# Mutating a minibinder against Haloquadratum dCTP deaminase

An aspartate on a loop near the N-terminus stood out on this target, deoxycytidine triphosphate deaminase from Haloquadratum: the starting 84-residue minibinder surrounded it with positive charge. All structures and binding outcomes here were computed, and none was measured.

Target: MTSLIEAVDGIVHEPTQTRDDDGVDLTVTEIYTIEHRGQIDFGGGELEPADVAPHSKEFHHEDDTYRWWHLNEGLYLIEYNESLSTSAYLQPHVEVLERGASHPSLQVKSLPMVPLRVSAAGIAIKENARVSVIRPV

Starting binder: QVRSYRAAEALHLLRNAERKYSYIAENAGSGEEKEEARRMLREVARLRRALERGRPPRELLERVKSMFAEARRLYRSVVERLRQ

Modelled complex:
Amino acid sequence: MTSLIEAVDGIVHEPTQTRDDDGVDLTVTEIYTIEHRGQIDFGGGELEPADVAPHSKEFHHEDDTYRWWHLNEGLYLIEYNESLSTSAYLQPHVEVLERGASHPSLQVKSLPMVPLRVSAAGIAIKENARVSVIRPV
Amino acid sequence: QVRSYRAAEALHLLRNAERKYSYIAENAGSGEEKEEARRMLREVARLRRALERGRPPRELLERVKSMFAEARRLYRSVVERLRQ
């Protein structure tokens, strides 16, 4: 069987993202705020997606190469660098959980922009941080 | 730069397709494949502009998904042949 990482496009650094447990770490390229509500109905004829906007980024230090999102308490959407072309289980990275943020765990066939809930303490997330894990079904 | 969730997803796929066609244009062994990739990169630019205008129709979103699938297939074929 083909390893999971072979079904992932846009890997930033394969040795770092390859896990011992056959999983793959996923990296963040953008974080969005939800600007306008969407809507959902029974039959699908009145489905409308929400509207989103990129959250601002800024350097922590003047000589940094990469910027950070400074997220206050709230709900955000994560966009990954990667794309997935097979089924996988998607879950938050443990480092995200340990810092008071979380997103749903679910089986996916392609990567959605998942909702990230951030606690009242906030979280700083760096560009390309490994924030999620995918595992083989 | 407010846009729909679906447009943001499509732009992500388009960036991925762009990276794949850029690789093909640079690395394919066949001039035919390189020229195809260059044509597709022009189409990527057109589709990006269309996605950035308001709420894109569903047919545009489906076209981007199709383009990504085609880009992925060609990319993998080129990489496989370069290994031989």

That aspartate, the target's D9, formed salt bridges with binder K20, R72 and R76. The binder's N-terminal loop and first helix also lay across a hydrophobic patch including the target's Y32, L77 and M113. Each round mutated the incumbent, meaning the best design so far, and was compared with it.

## Round 1: R3M/V64I

R3M/V64I seemed not to matter for predicted binding, so the incumbent stayed. In the binder's N-terminal loop, M3 kept the backbone hydrogen bond that R3 had made to the target's V52, a bond that needs no particular side chain. Binder position 64, in helix 3, had no steady target contact either way.

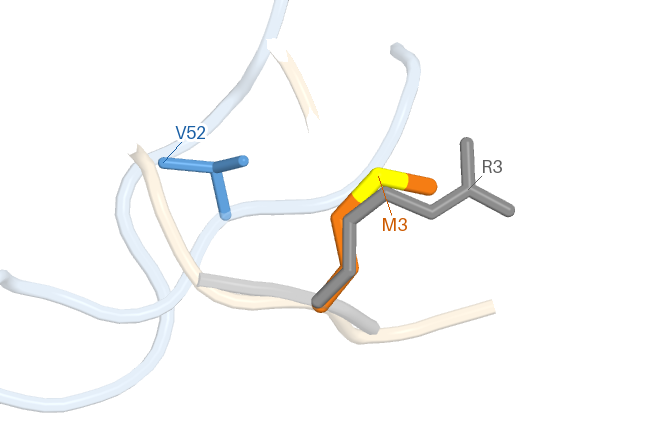
R3M beside the target's V52, with the old side chain gray, the new one orange and target residues blue. Here and below, any dashes link polar atoms that lie close in one sampled model; the description keeps to bonds found in a majority of the models.

## Round 2: R6L/N16Y

After R6L/N16Y, predicted affinity was far lower, and the binder could not be placed reliably. In its first helix, R6 had rested against the target's P49, while N16 had grazed D9, G10, N81 and S83. Tyrosine may have been too bulky among those loops, though either mutation could have been responsible.

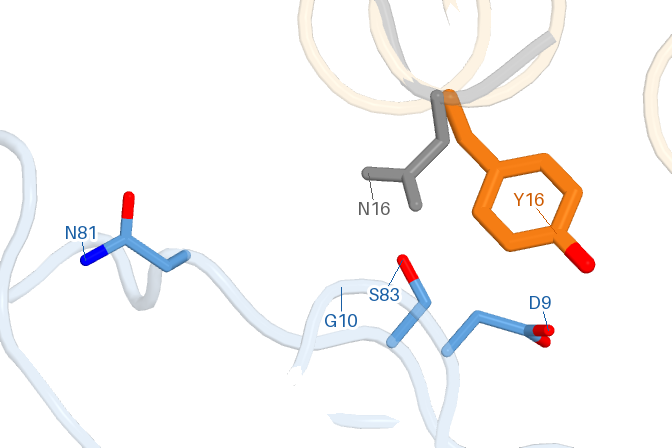
N16Y overlaid on the incumbent's pose, with the target's D9, G10, N81 and S83.

## Round 3: V2M/R19N

The change to V2M/R19N left the modelled hold on the target much looser, with no dependable pose. Binder V2 had sat against the target's E35 and D51, and R19, in helix 1, had only brushed N81. A longer side chain might have fitted poorly at position 2, but these contacts did not settle the cause.

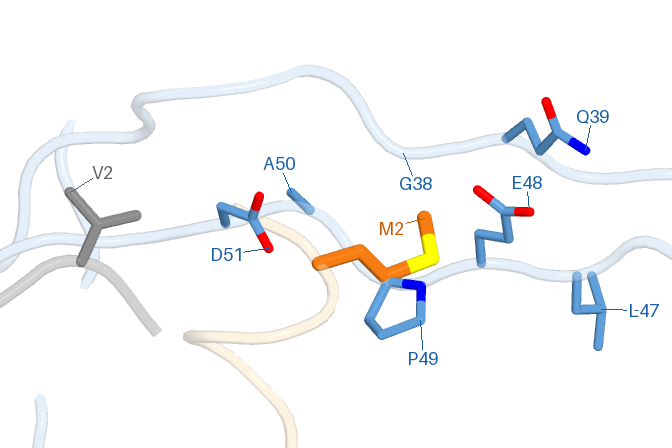
V2M overlaid on the incumbent's pose, near the target's L47, P49, A50 and D51.

## Round 4: S4L/A8F

Predicted binding after S4L/A8F was far weaker, and the docking became uncertain. Binder S4 had skimmed the target's P49 through V52, and A8, in helix 1, had nestled against Y32 and M113. Both replacements added considerable bulk, so crowding was a plausible explanation.

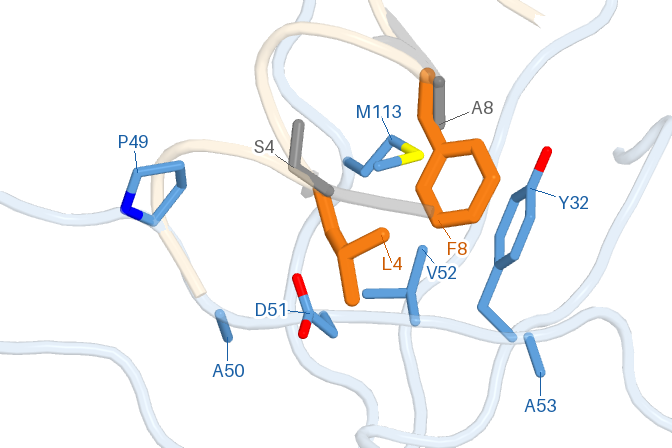
S4L/A8F overlaid on the incumbent's pose, with the target's Y32, P49 through A53, and M113.

## Round 5: A8D/K20H

Relative to the incumbent, A8D/K20H sharply lowered predicted affinity and left no trustworthy pose. Binder D8 would have put a charge against the target's Y32 and M113, where shedding water is probably costly. K20H also replaced a helix 1 lysine that had paired with the target's D9, so the blame could not be assigned.

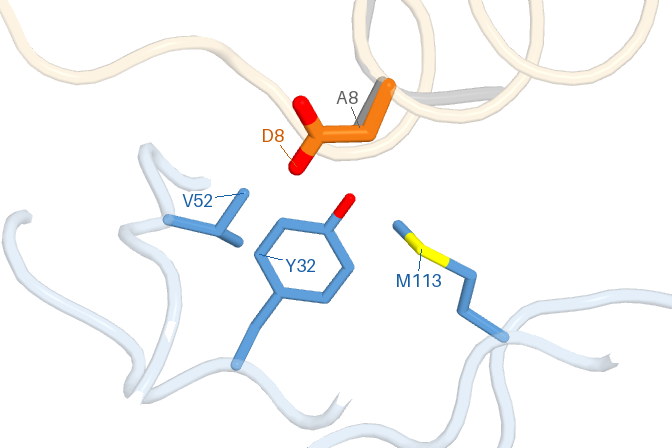
A8D overlaid on the incumbent's pose, with the target's Y32, V52 and M113.

## Round 6: R3K/Y5W

R3K/Y5W appeared to hurt predicted binding badly, leaving the binder's position unresolved. Binder Y5, in helix 1, had packed against the target's L77 and M113 and hydrogen-bonded to the backbones of A50 and M113. Tryptophan is larger and lacks the hydroxyl, making it a likelier culprit than the conservative swap at position 3.

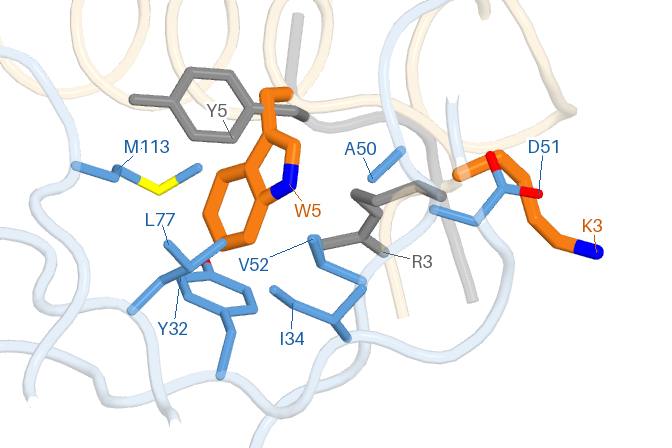
R3K/Y5W overlaid on the incumbent's pose, with the target's A50, V52, L77 and M113.

## Round 7: Y5F/F68D

After Y5F/F68D, computed affinity was much lower, with no reliable complex. Binder F5 kept the ring but lacked the hydroxyl to bond with the target's M113 backbone. In helix 3, F68 had lightly touched the target's D9 and S83, and an aspartate there could have repelled D9.

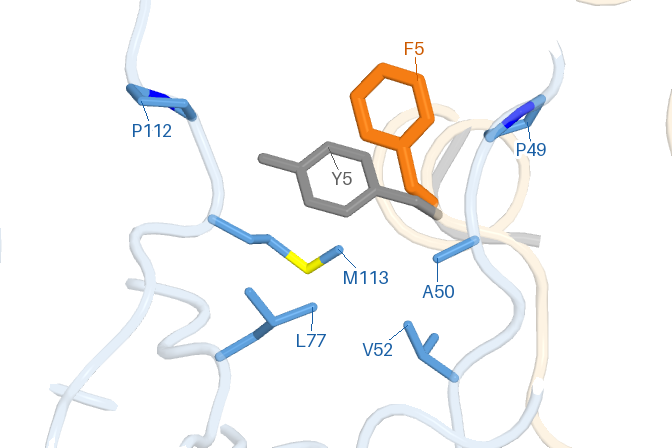
Y5F overlaid on the incumbent's pose, with the target's A50, L77 and M113.

## Round 8: N16D/R72N

With N16D/R72N, the predicted grip was far looser and the pose doubtful. Binder R72, in helix 3, had formed a salt bridge with the target's D9 and a hydrogen bond with S85. Removing that positive charge while adding a negative one at position 16 probably made the binder less welcoming to D9.

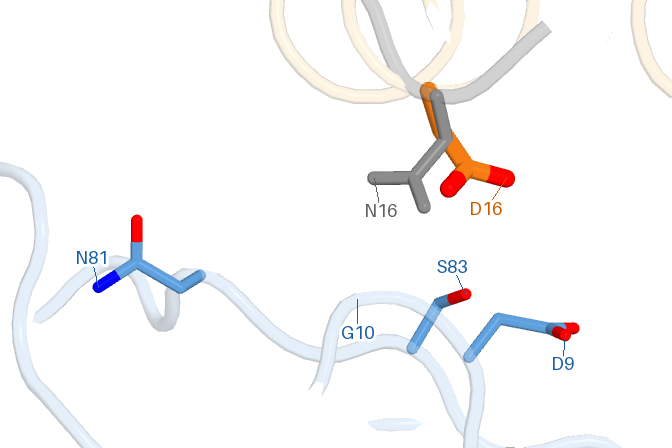
N16D near the target's D9, G10, N81 and S83.

## Round 9: Q1R/F68Y

Modelled binding after Q1R/F68Y was about the same, and neither mutation was kept. The binder's first residue still only grazed the target's V52 through P54. Binder Y68 gained a hydrogen bond to the target's D9, but R76 lost its salt bridge there, so the effects may have cancelled.

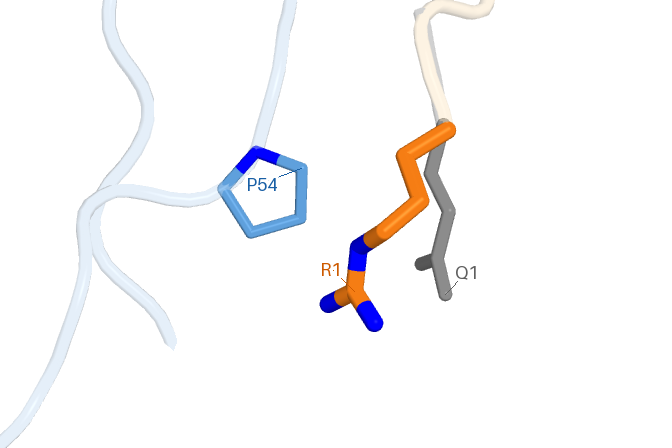
Q1R beside the target's P54.

## Round 10: Y5Q/R58L

Against the incumbent, Y5Q/R58L greatly reduced predicted affinity, and no convincing pose emerged. Binder R58, in helix 3, had made no steady target contact, which pointed suspicion at position 5. Glutamine can hydrogen-bond, but has no ring to cover the target's L77 and M113.

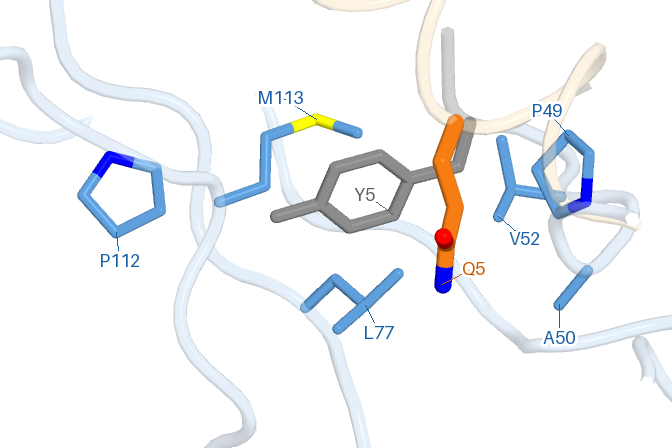
Y5Q overlaid on the incumbent's pose, with the target's A50, L77 and M113.

## Round 11: E9Q/R55E

E9Q/R55E looked very harmful to predicted binding. The binder's loop residue R55 had paired with the target's D51, and glutamate lost that salt bridge and may have been repelled. Binder Q9, in helix 1, lost E9's faint contact with the target's L111 through M113. New packing of binder F68 against the target's D9 evidently did not compensate.

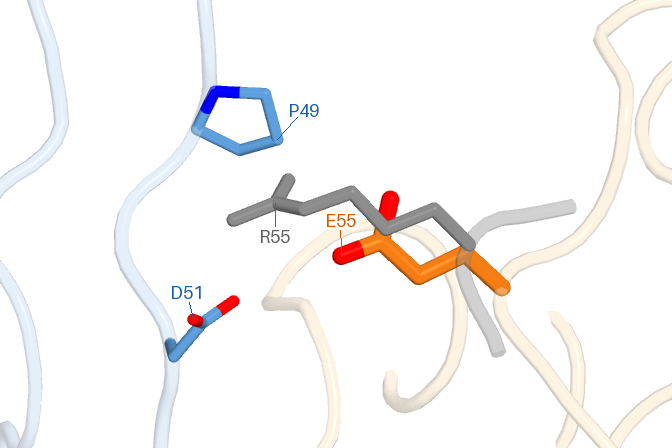
R55E with the target's P49 and D51.

## Round 12: Y5F/R55G

After Y5F/R55G, expected affinity was far lower, and the binder had no settled placement. The pair removed both the hydroxyl that had reached the target's M113 backbone and the charge that had met D51. Since both positions had also been changed in earlier losing pairs, neither could be singled out.

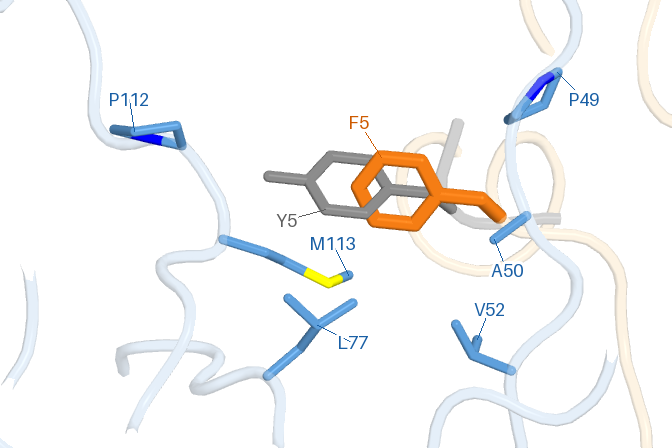
Y5F with the target's A50, V52, L77 and M113.

## Round 13: A8V/F68Y

The change to A8V/F68Y tightened the predicted hold, and this design became the incumbent. Binder V8 still packed against the target's Y32 and M113, plausibly filling the space better than alanine without phenylalanine's bulk or aspartate's charge. Binder Y68 hydrogen-bonded to the target's D9 and leaned on S83. Elsewhere, binder R55 gained a bond to the target's P49 backbone, while R76 lost its salt bridge to D9.

F68Y had made little difference alongside Q1R, which hinted that valine mattered, though it was never tested alone.

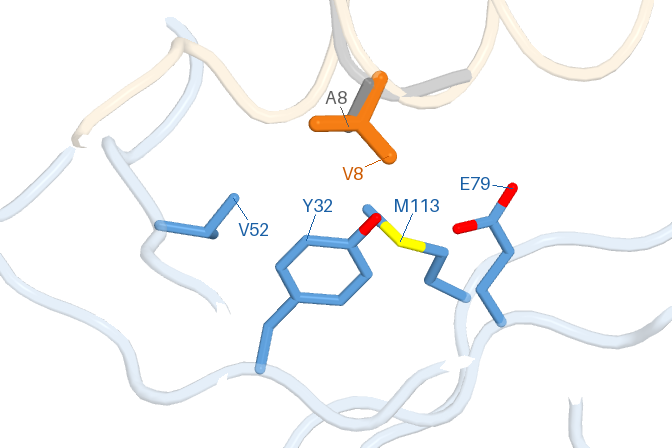
A8V with the target's Y32, V52, E79 and M113.

## Round 14: Y68H/R76E

Predicted binding after Y68H/R76E was weaker. Binder H68, shorter than tyrosine, no longer reached the target's D9 or S83, and E76, in helix 3, lost R76's contact with the target's M1. Binder R72 also let go of D9 and S85, and H12 lost its bond to S83, suggesting that this whole region had loosened.

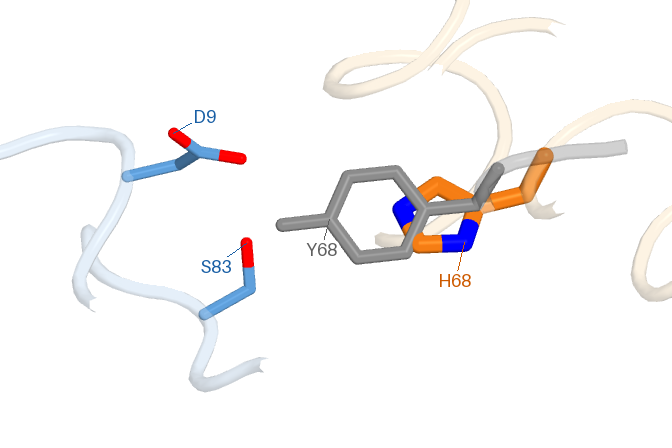
Y68H near the target's D9 and S83.

## Round 15: R3K/R6T

Compared with the incumbent, R3K/R6T lowered computed affinity a great deal. Binder K3 kept the backbone bond to the target's V52, but T6 only brushed P49, where R6 had packed. Arginine's long side chain may cover that proline better than threonine or leucine can, although this modest contact change did not explain so large a drop.

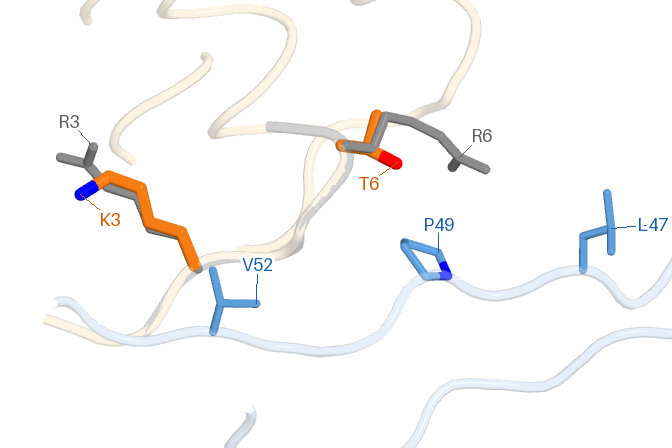
R3K/R6T with the target's L47, P49 and V52.

## Round 16: R58V/R72Q

R58V/R72Q seemed to hurt predicted binding. Binder Q72 only grazed the target's D9 and S85, giving up arginine's salt bridge, hydrogen bond and packing, which was probably the main cost. Binder V58 lost a light touch on the target's G44 and L47, and R55 lost its bond to the P49 backbone.

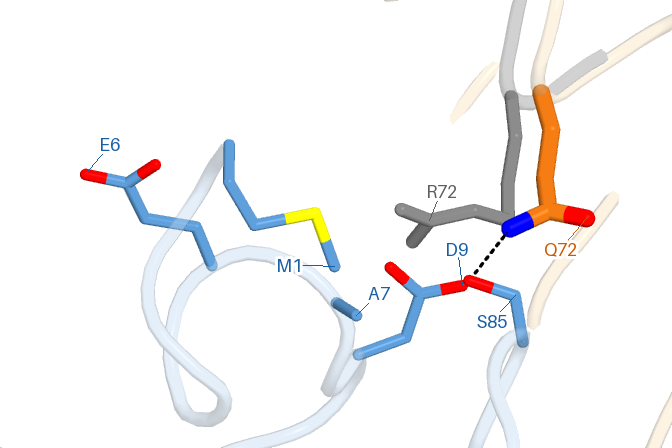
R72Q near the target's E6, A7, D9 and S85.

## Round 17: R3W/K20G

After R3W/K20G, modelled affinity was lower. Binder W3 kept the bond to the target's V52 and added packing on P54. Binder R19 gained a bond to the target's N81 backbone, while R55 lost its bond to P49. Binder G20 offered the target's D9 nothing in place of lysine's salt bridge, and glycine tends to destabilize helices, so it was the likelier cause.

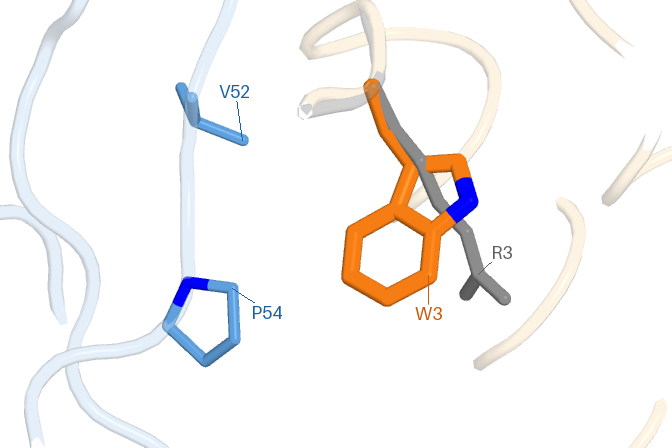
R3W with the target's V52 and P54.

## Round 18: K20N/R72H

Swapping in K20N/R72H made the predicted hold tighter, and both mutations were carried forward. Binder N20 traded lysine's salt bridge for a hydrogen bond to the target's D9. Binder H72 packed against the target's A7, D9 and S85 and hydrogen-bonded to D9, S85 and the E6 backbone. Binder N16 also settled against D9 and bonded to the N81 backbone, and R19 met G10, though R55's bond to P49 went.

The shorter side chains may have allowed a closer fit, with histidine's ring supplying packing that glutamine had not. Neither mutation was tested alone.

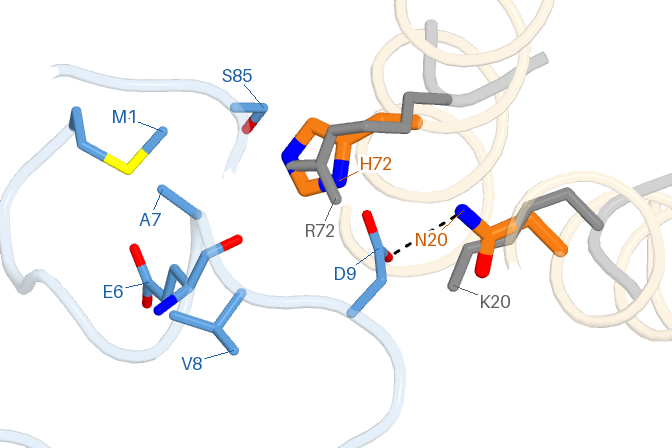
K20N/R72H with the target's E6, A7, D9 and S85.

## Round 19: R3Q/H12I

Predicted binding after R3Q/H12I was far weaker, with no credible pose. Binder H12, in helix 1, had hydrogen-bonded to the backbones of the target's Y80 and E82, which isoleucine's side chain cannot do. That seemed the likelier loss, since binder R3 had held the target's V52 only through its backbone.

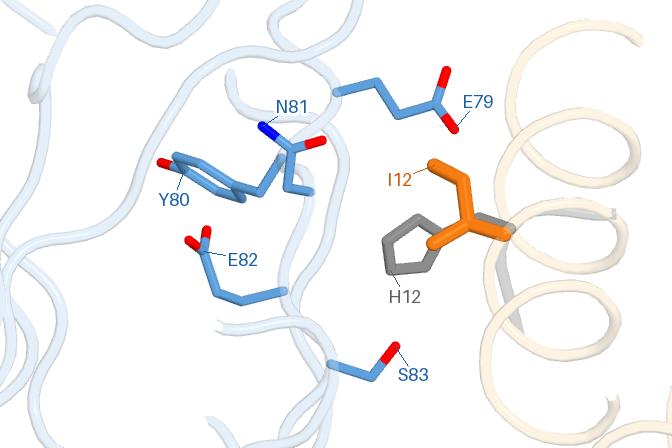
H12I overlaid on the incumbent's pose, with the target's E79 through S83.

## The overall best design

The best design came from round 18 and carried A8V/K20N/F68Y/R72H. Its predicted binding was far better than the starting binder's, and its interface was modelled with confidence.

Final binder: QVRSYRAVEALHLLRNAERNYSYIAENAGSGEEKEEARRMLREVARLRRALERGRPPRELLERVKSMYAEAHRLYRSVVERLRQ

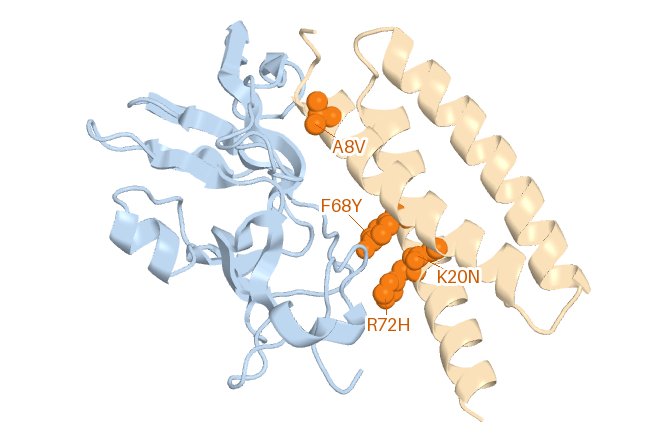
The final complex, with the target pale blue, the binder pale orange and side chains that differ from the start as orange spheres.

## What this target wants

Mutations always came in pairs, so these preferences are inferences. On the hydrophobic patch, the predictions favored tyrosine at binder position 5, with its ring on the target's L77 and M113 and its hydroxyl on the M113 backbone. They favored a compact nonpolar residue such as valine at position 8, against Y32 and M113. Nearby, they supported keeping binder V2, R6 over the target's P49, and R55 opposite its D51. Position 3 bonded through its backbone and tolerated methionine.

Around the target's D9, the predictions favored close-fitting hydrogen-bonding side chains, binder N20, Y68 and H72, over the original salt bridges. Binder H12 and N16 held the target's Y80 through S83, while R15 and R76 paired with its E79 and E6.

The predictions argued against replacing binder Y5 or H12, putting large side chains at positions 4, 8 or 16, or a charge at 8. They also disfavored leaving positions 20, 68 or 72 unable to engage the target's D9, and adding acidic residues facing D9 or D51.